# Substitutions in a minibinder against CutA

The target was the divalent-cation tolerance protein CutA from Pseudomonadota.

Target sequence: MESILIVTNLPDRERAMALAHRLIEERLAACVNVMADCTSVYHWQGKSETASEVPVLIKTLAQHYVRLEQLILSMHPYELPEIIAVPVTNGLPAYLRWIADETLVSDKK

Starting binder sequence: NRKAASPERANIILFVNEKFKPIFDKAFKVIDKLGFKDDDEKYEIERKVFDVINEEREKKIKELLEELDKQ

Computed backbone of the complex, before any changes:
Amino acid sequence: MESILIVTNLPDRERAMALAHRLIEERLAACVNVMADCTSVYHWQGKSETASEVPVLIKTLAQHYVRLEQLILSMHPYELPEIIAVPVTNGLPAYLRWIADETLVSDKK
Amino acid sequence: NRKAASPERANIILFVNEKFKPIFDKAFKVIDKLGFKDDDEKYEIERKVFDVINEEREKKIKELLEELDKQ
Repeated sequence: MESILIVTNLPDRERAMALAHRLIEERLAACVNVMADCTSVYHWQGKSETASEVPVLIKTLAQHYVRLEQLILSMHPYELPEIIAVPVTNGLPAYLRWIADETLVSDKK
Repeated sequence: NRKAASPERANIILFVNEKFKPIFDKAFKVIDKLGFKDDDEKYEIERKVFDVINEEREKKIKELLEELDKQ
């Protein structure tokens, strides 16, 4: 049972909050942080761009990644959304166990 | 700007994604009912099934965005 942190950036807080609630409701995440706005700087189709985005941090298990990726895609308005996973290499044992407990019970209501 | 799509492009992307969501959901339900004991094996199957369906999703998005661009 490996914990991961998933990062994605949404264009506004309304969409970020909707994603967070859906992830919790579906038990695909134990916790979702909807962060303060950030400024993203990147190249796209040969041009340098700057955008305001809302980072979303998602705590879950690695085994849920594919389903979580699909849910993010279903709610994400970008043609190429940022979706990356980072392994949690260490953490408070009770917290890591809590992540597993909240996401290993399939409860389709 | 492709990453920060226009409202019209974003609506197309979201529309297609919502049409494909129930297809993904059905596929995942089938995988759940198969009762894999090995989490790694279950994950590999989920990845493969997702990739097949996602290829069709991407094709549809591309088709509709190209149609929009011709306007």

Every structure described here was a computed model, and every outcome a prediction drawn from such models rather than a measurement.

## Round 1: E46F/F50I

Both substitutions fell in the binder's second helix. E46 lay against target V66 and formed a salt bridge with R67, while F50 covered target V66, E69, Q70 and L73.

The variant came out behind the starting design in the prediction. F46 only grazed the target, and I50 reached just target V66 and Q70. Losing the charge pair, the wider coverage or both probably hurt.

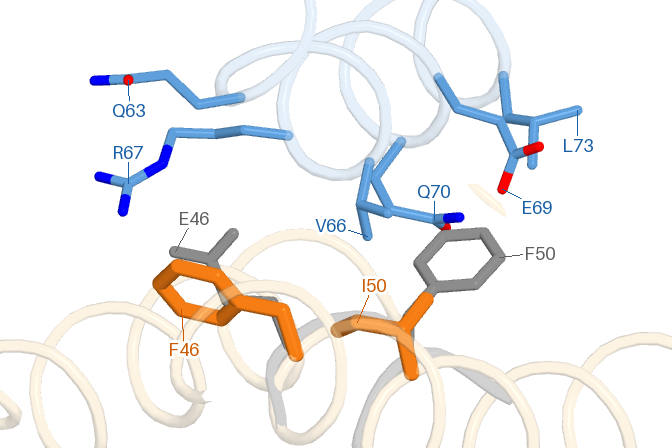
E46F/F50I is shown near target Q63, V66, R67, E69, Q70 and L73, with old side chains gray, new ones orange and target residues blue. Each close-up shows one of several predicted models, with close polar atoms joined by dashes; the description keeps to bonds found in a majority of the models.

## Round 2: K3R/L14M

K3, in the binder's N-terminal loop, paired with target E53 and touched Y78. L14, in the first helix, rested on target M75, H76 and P77.

This pair came out ahead in the prediction and became the incumbent. R3 lacked the salt bridge but met target Y42, W44 and Y78, while M14 kept target M75 and P77. Arginine's flat guanidinium group suits aromatic surroundings, although either substitution could have supplied the gain.

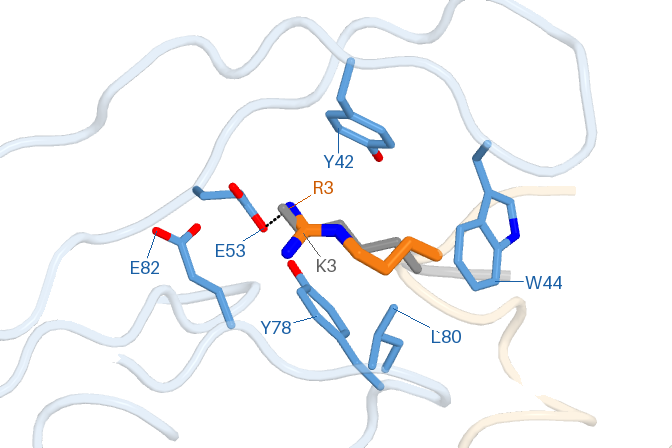
K3R is shown with target Y42, W44, E53 and Y78.

## Round 3: R3F/D25N

Binder R3 sat among the target's aromatic rings, whereas D25, in the first helix, only brushed target Q70.

The prediction was about level, so the incumbent stayed. F3 touched target Y78 and L80 and formed a backbone-to-backbone hydrogen bond with E79, while N25 remained peripheral. Binder R2 gained a salt bridge with target E53, so new interactions may have offset the lost ones.

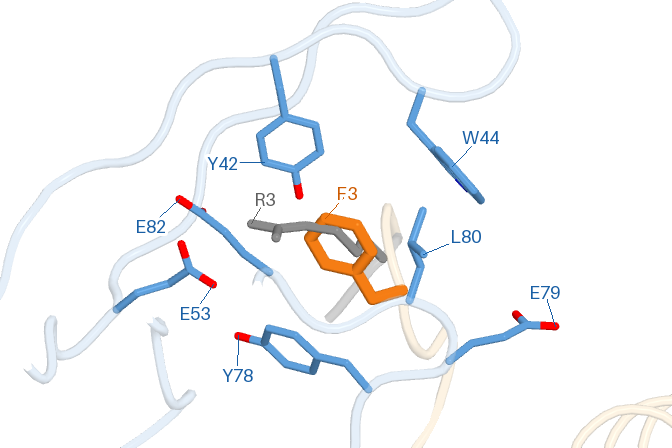
R3F is shown with target Y42, W44, Y78, E79 and L80.

## Round 4: N17T/E46M

N17, in the binder's first helix, hydrogen-bonded to the target backbone at L73 and H76 and touched S74. Binder E46 paired with target R67.

The prediction put this variant far behind. T17 still touched target S74, and M46 target V66 and R67, but the hydrogen bonds and salt bridge were gone. Simple contact apparently could not replace these polar interactions.

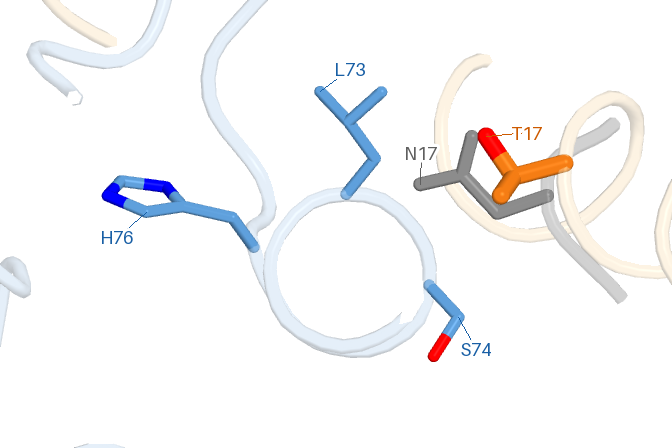
N17T is shown with target L73, S74 and H76.

## Round 5: R2F/R3E

In the binder's loop, R2 leaned on target W44, and R3 on target Y42, W44 and Y78.

Replacing both left the design behind in the prediction. F2 preserved the tryptophan contact, but E3 retained only target Y78. Trading two positive charges for a negative one probably suited the surface around target E53 poorly.

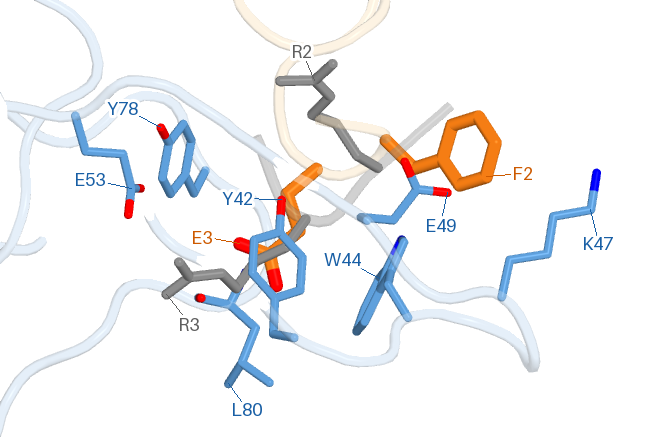
R2F/R3E is shown with target Y42, W44, E49, E53 and Y78.

## Round 6: R3K/I45A

This round returned the binder's R3, beside the target aromatics, to lysine and trimmed I45, a second-helix residue with no lasting target contact.

The two designs came out roughly even, and the incumbent was kept. K3 touched target Y42 and Y78, while A45 stayed uninvolved. Lysine's adequacy here hinted that L14M had contributed in round 2.

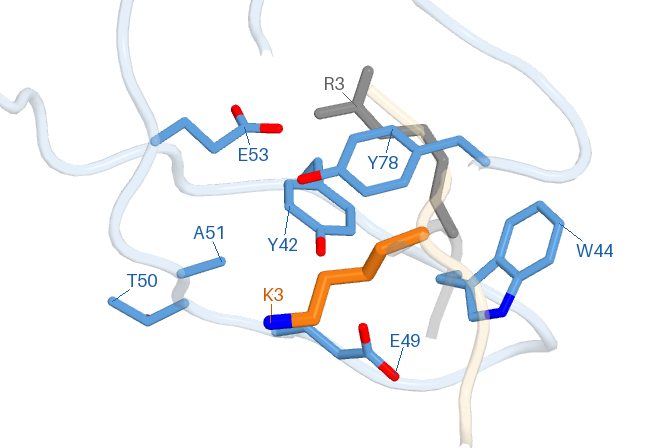
R3K is shown with target Y42, W44, E53 and Y78.

## Round 7: N17F/K21T

Binder N17 bonded to the target backbone. K21, one helical turn away, touched target S74 and lay near the similarly charged target R22.

The variant came out far behind in the prediction. F17 contacted target Q70, L73 and S74, but its ring could not supply the hydrogen bonds, and T21 had no stable partner. As in round 4, the lost backbone bonds were a plausible cause, though neither round isolated them.

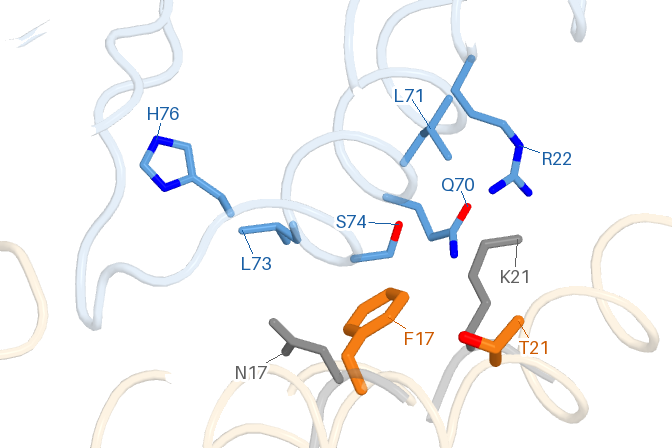
N17F/K21T is shown with target R22, Q70, L73, S74 and H76.

## Round 8: N1Q/F50M

The binder's terminal N1 skimmed target W44, and F50 lay across target V66, E69, Q70 and L73.

In the prediction this design came out ahead, and both substitutions were carried forward. Q1 only grazed target E49, while M50 kept target V66, E69 and Q70. Flexible methionine may have fitted this helical surface better than a rigid ring or branched isoleucine, but the contacts did not clearly explain the gain.

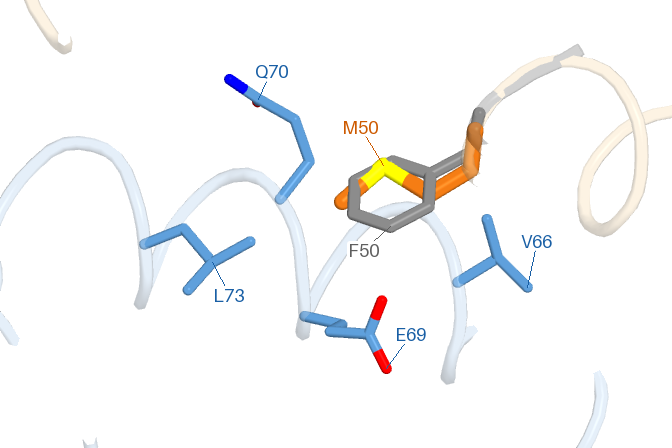
F50M is shown with target V66, E69, Q70 and L73.

## Round 9: A4Q/A5P

Of these alanines in the binder's loop, A4 touched target Y78 and A5 had no consistent partner.

The variant came out ahead in the prediction and took over as incumbent. Q4 lay against target A51 and Y78, hydrogen-bonding to Y78 and the S52 backbone, and P5 also met target Y78. Binder R3 gained a bond to the target L80 backbone, although binder R9 lost its salt bridge with target E79. Glutamine's reach and proline's stiffness may together have settled the loop.

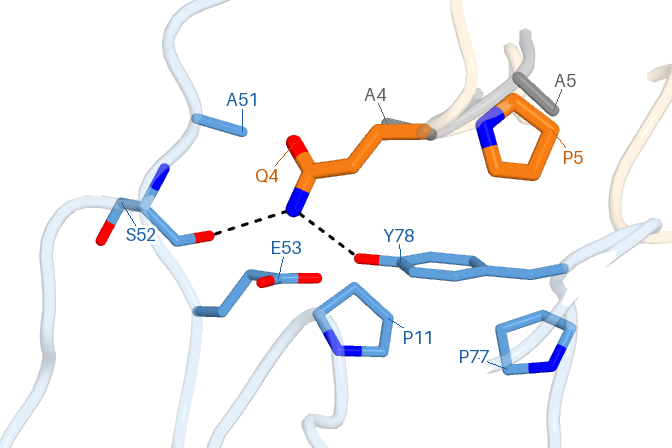
A4Q/A5P is shown with target A51, S52 and Y78.

## Round 10: Q1I/I31W

The backbone of binder Q1 now hydrogen-bonded to target W44, while I31, in the first helix, scarcely reached target R67.

This design fell behind in the prediction. I1 kept the backbone bond, and W31 added no real contact. Binder M50 lost touch with target E69 and Q70, suggesting an indirect disturbance of the helices.

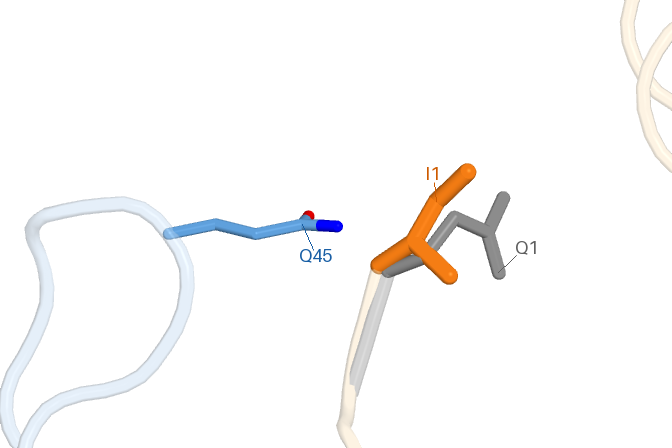
Q1I is shown with target Q45.

## Round 11: R3F/M14L

By now binder R3 touched target Y42, W44 and Y78, paired with E53, and hydrogen-bonded with E49 and L80. Binder M14 rested on target M75 and P77.

The variant landed far behind in the prediction. F3 kept the aromatic contacts but none of the polar ones, and L14 added target H76. Phenylalanine had been tolerated in round 3, so the remodelled loop may have depended more on arginine, or M14L may have added its own cost.

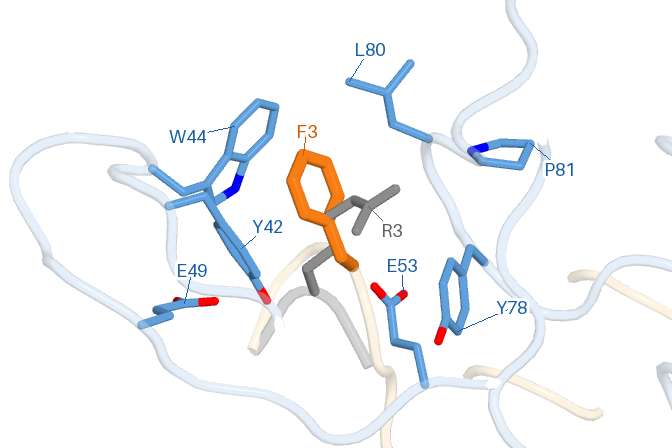
R3F is shown with target Y42, W44, E49, E53, Y78 and L80.

## Round 12: Q4T/N17H

Binder Q4 hydrogen-bonded to target S52 and Y78, and binder N17 to the target backbone at L73 and H76.

The prediction placed the pair behind the incumbent. H17 preserved both backbone bonds, whereas T4 held target Y78 but lost A51 and S52. Binder R3 also let go of target Y78 and L80. Threonine was perhaps too short to support the loop's network.

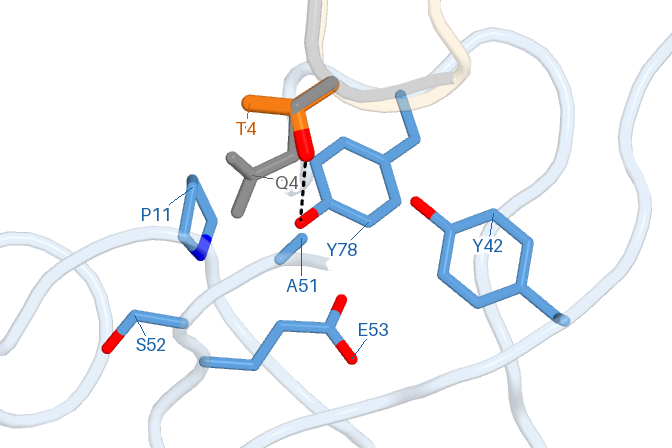
Q4T is shown with target A51, S52 and Y78.

## Round 13: R2K/P5D

Binder R2 lay along target E49 and bonded to the T50 backbone, while binder P5 sat against target Y78.

These substitutions came out behind in the prediction. K2 lost the hydrogen bond, D5 made no steady contact, and binder R3 lost its salt bridge with target E53. The loop's interactions seemed to depend on one another.

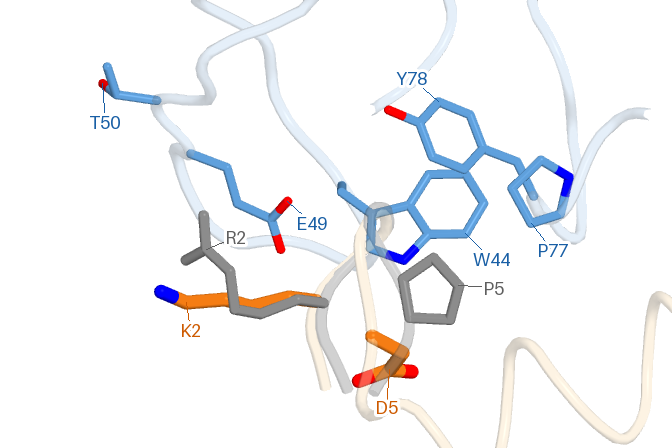
R2K/P5D is shown with target E49, T50 and Y78.

## Round 14: P5Y/F28Q

Binder P5 touched target Y78, and F28, in the first helix, covered target V66, R67 and Q70.

The predicted result was far behind the incumbent. Y5 reached target P11, P77 and Y78, but binder Q1 and R2 lost their hydrogen bonds, and Q28 retained only target R67. A rearranged loop and thinner helix packing probably outweighed the added contacts.

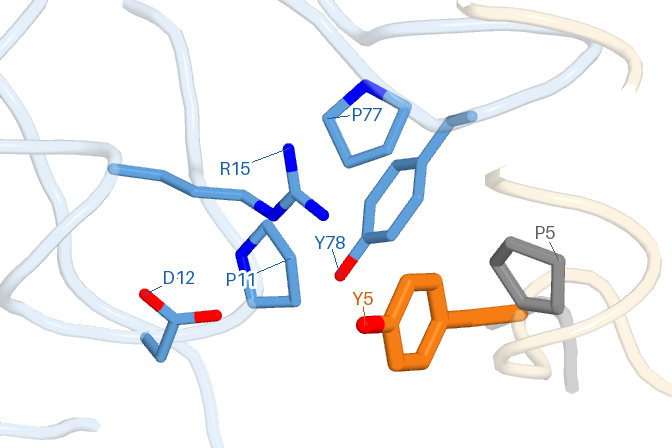
P5Y is shown with target P11, P77 and Y78.

## Round 15: R3V/I13V

Binder R3 combined aromatic and polar contacts, while I13, in the first helix, lay over target P77, Y78 and E79.

With two valines, the design came out far behind in the prediction. V13 kept the same partners, but V3 lost target W44 and the E53 salt bridge, and binder Q1 and R2 lost their hydrogen bonds. The loop was therefore the likelier source of the damage.

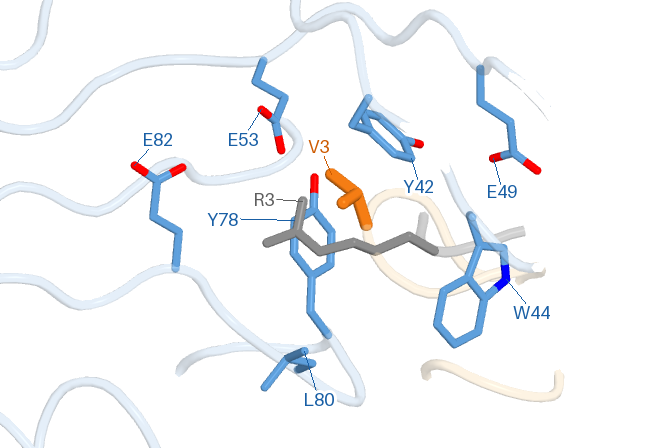
R3V is shown with target Y42, W44, E53 and Y78.

## Round 16: K21L/F24Y

In the binder's first helix, K21 touched target S74 near the positive R22, and F24 rested on target Q70.

Neither design pulled ahead in the prediction, so the incumbent remained. L21 and Y24 kept the same packing partners, and binder N54 gained a hydrogen bond to target E69. Relieving the charge repulsion brought no evident benefit in this combination.

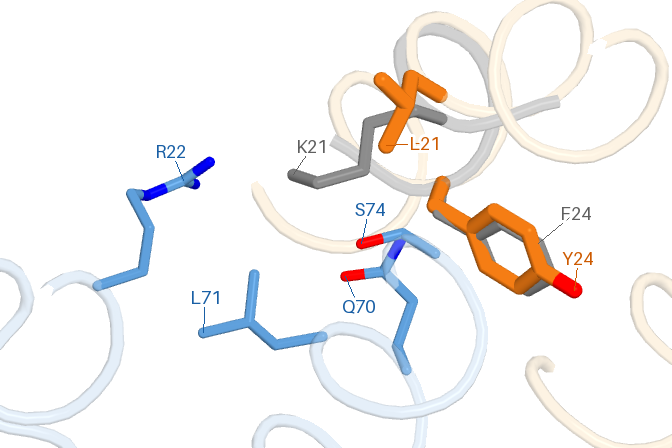
K21L/F24Y is shown with target R22, Q70 and S74.

## Round 17: R2P/M14L

Binder R2 engaged target E49 and the T50 backbone, and binder M14 touched target M75 and P77.

The variant finished behind in the prediction. P2 made only glancing contact, and although L14 added target H76, binder N17 lost its hydrogen bond to that residue. Either loss could have mattered.

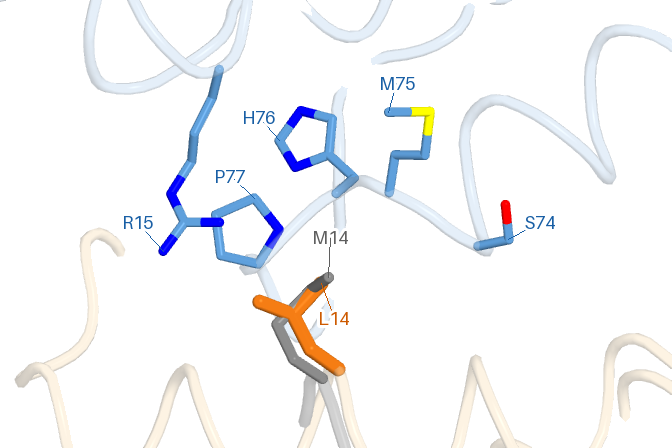
M14L is shown with target M75, H76 and P77.

## The final design and what CutA favored

The best design was the incumbent from round 9, carrying N1Q/K3R/A4Q/A5P/L14M/F50M. It came out far ahead of the start in the prediction, with a confidently modelled interface.

Final sequence: QRRQPSPERANIIMFVNEKFKPIFDKAFKVIDKLGFKDDDEKYEIERKVMDVINEEREKKIKELLEELDKQ

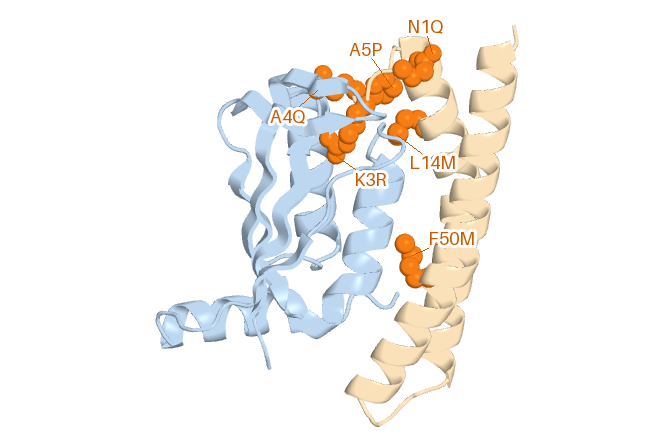
The final complex is shown with the target pale blue, the binder pale orange and the substituted side chains as orange spheres.

The predictions favored a binder loop that combined packing against target Y42, W44 and Y78 with polar bonds: arginines at positions 2 and 3, glutamine at 4 and proline at 5. On the binder's first helix, they favored hydrophobic I13 and M14 around target P77, a side chain at 17 able to hydrogen-bond to the target backbone, and aromatic F28. On the second, they favored acidic E46 opposite target R67 and flexible M50 beside target V66.

Designs fared worse when they made the loop acidic, shortened position 4, put valine at 3, or traded the polar bonds at 17 or 46 for plain packing. Binder positions 21, 24, 25 and 45 tolerated some change. Because substitutions always came in pairs, each single-position preference remained an inference.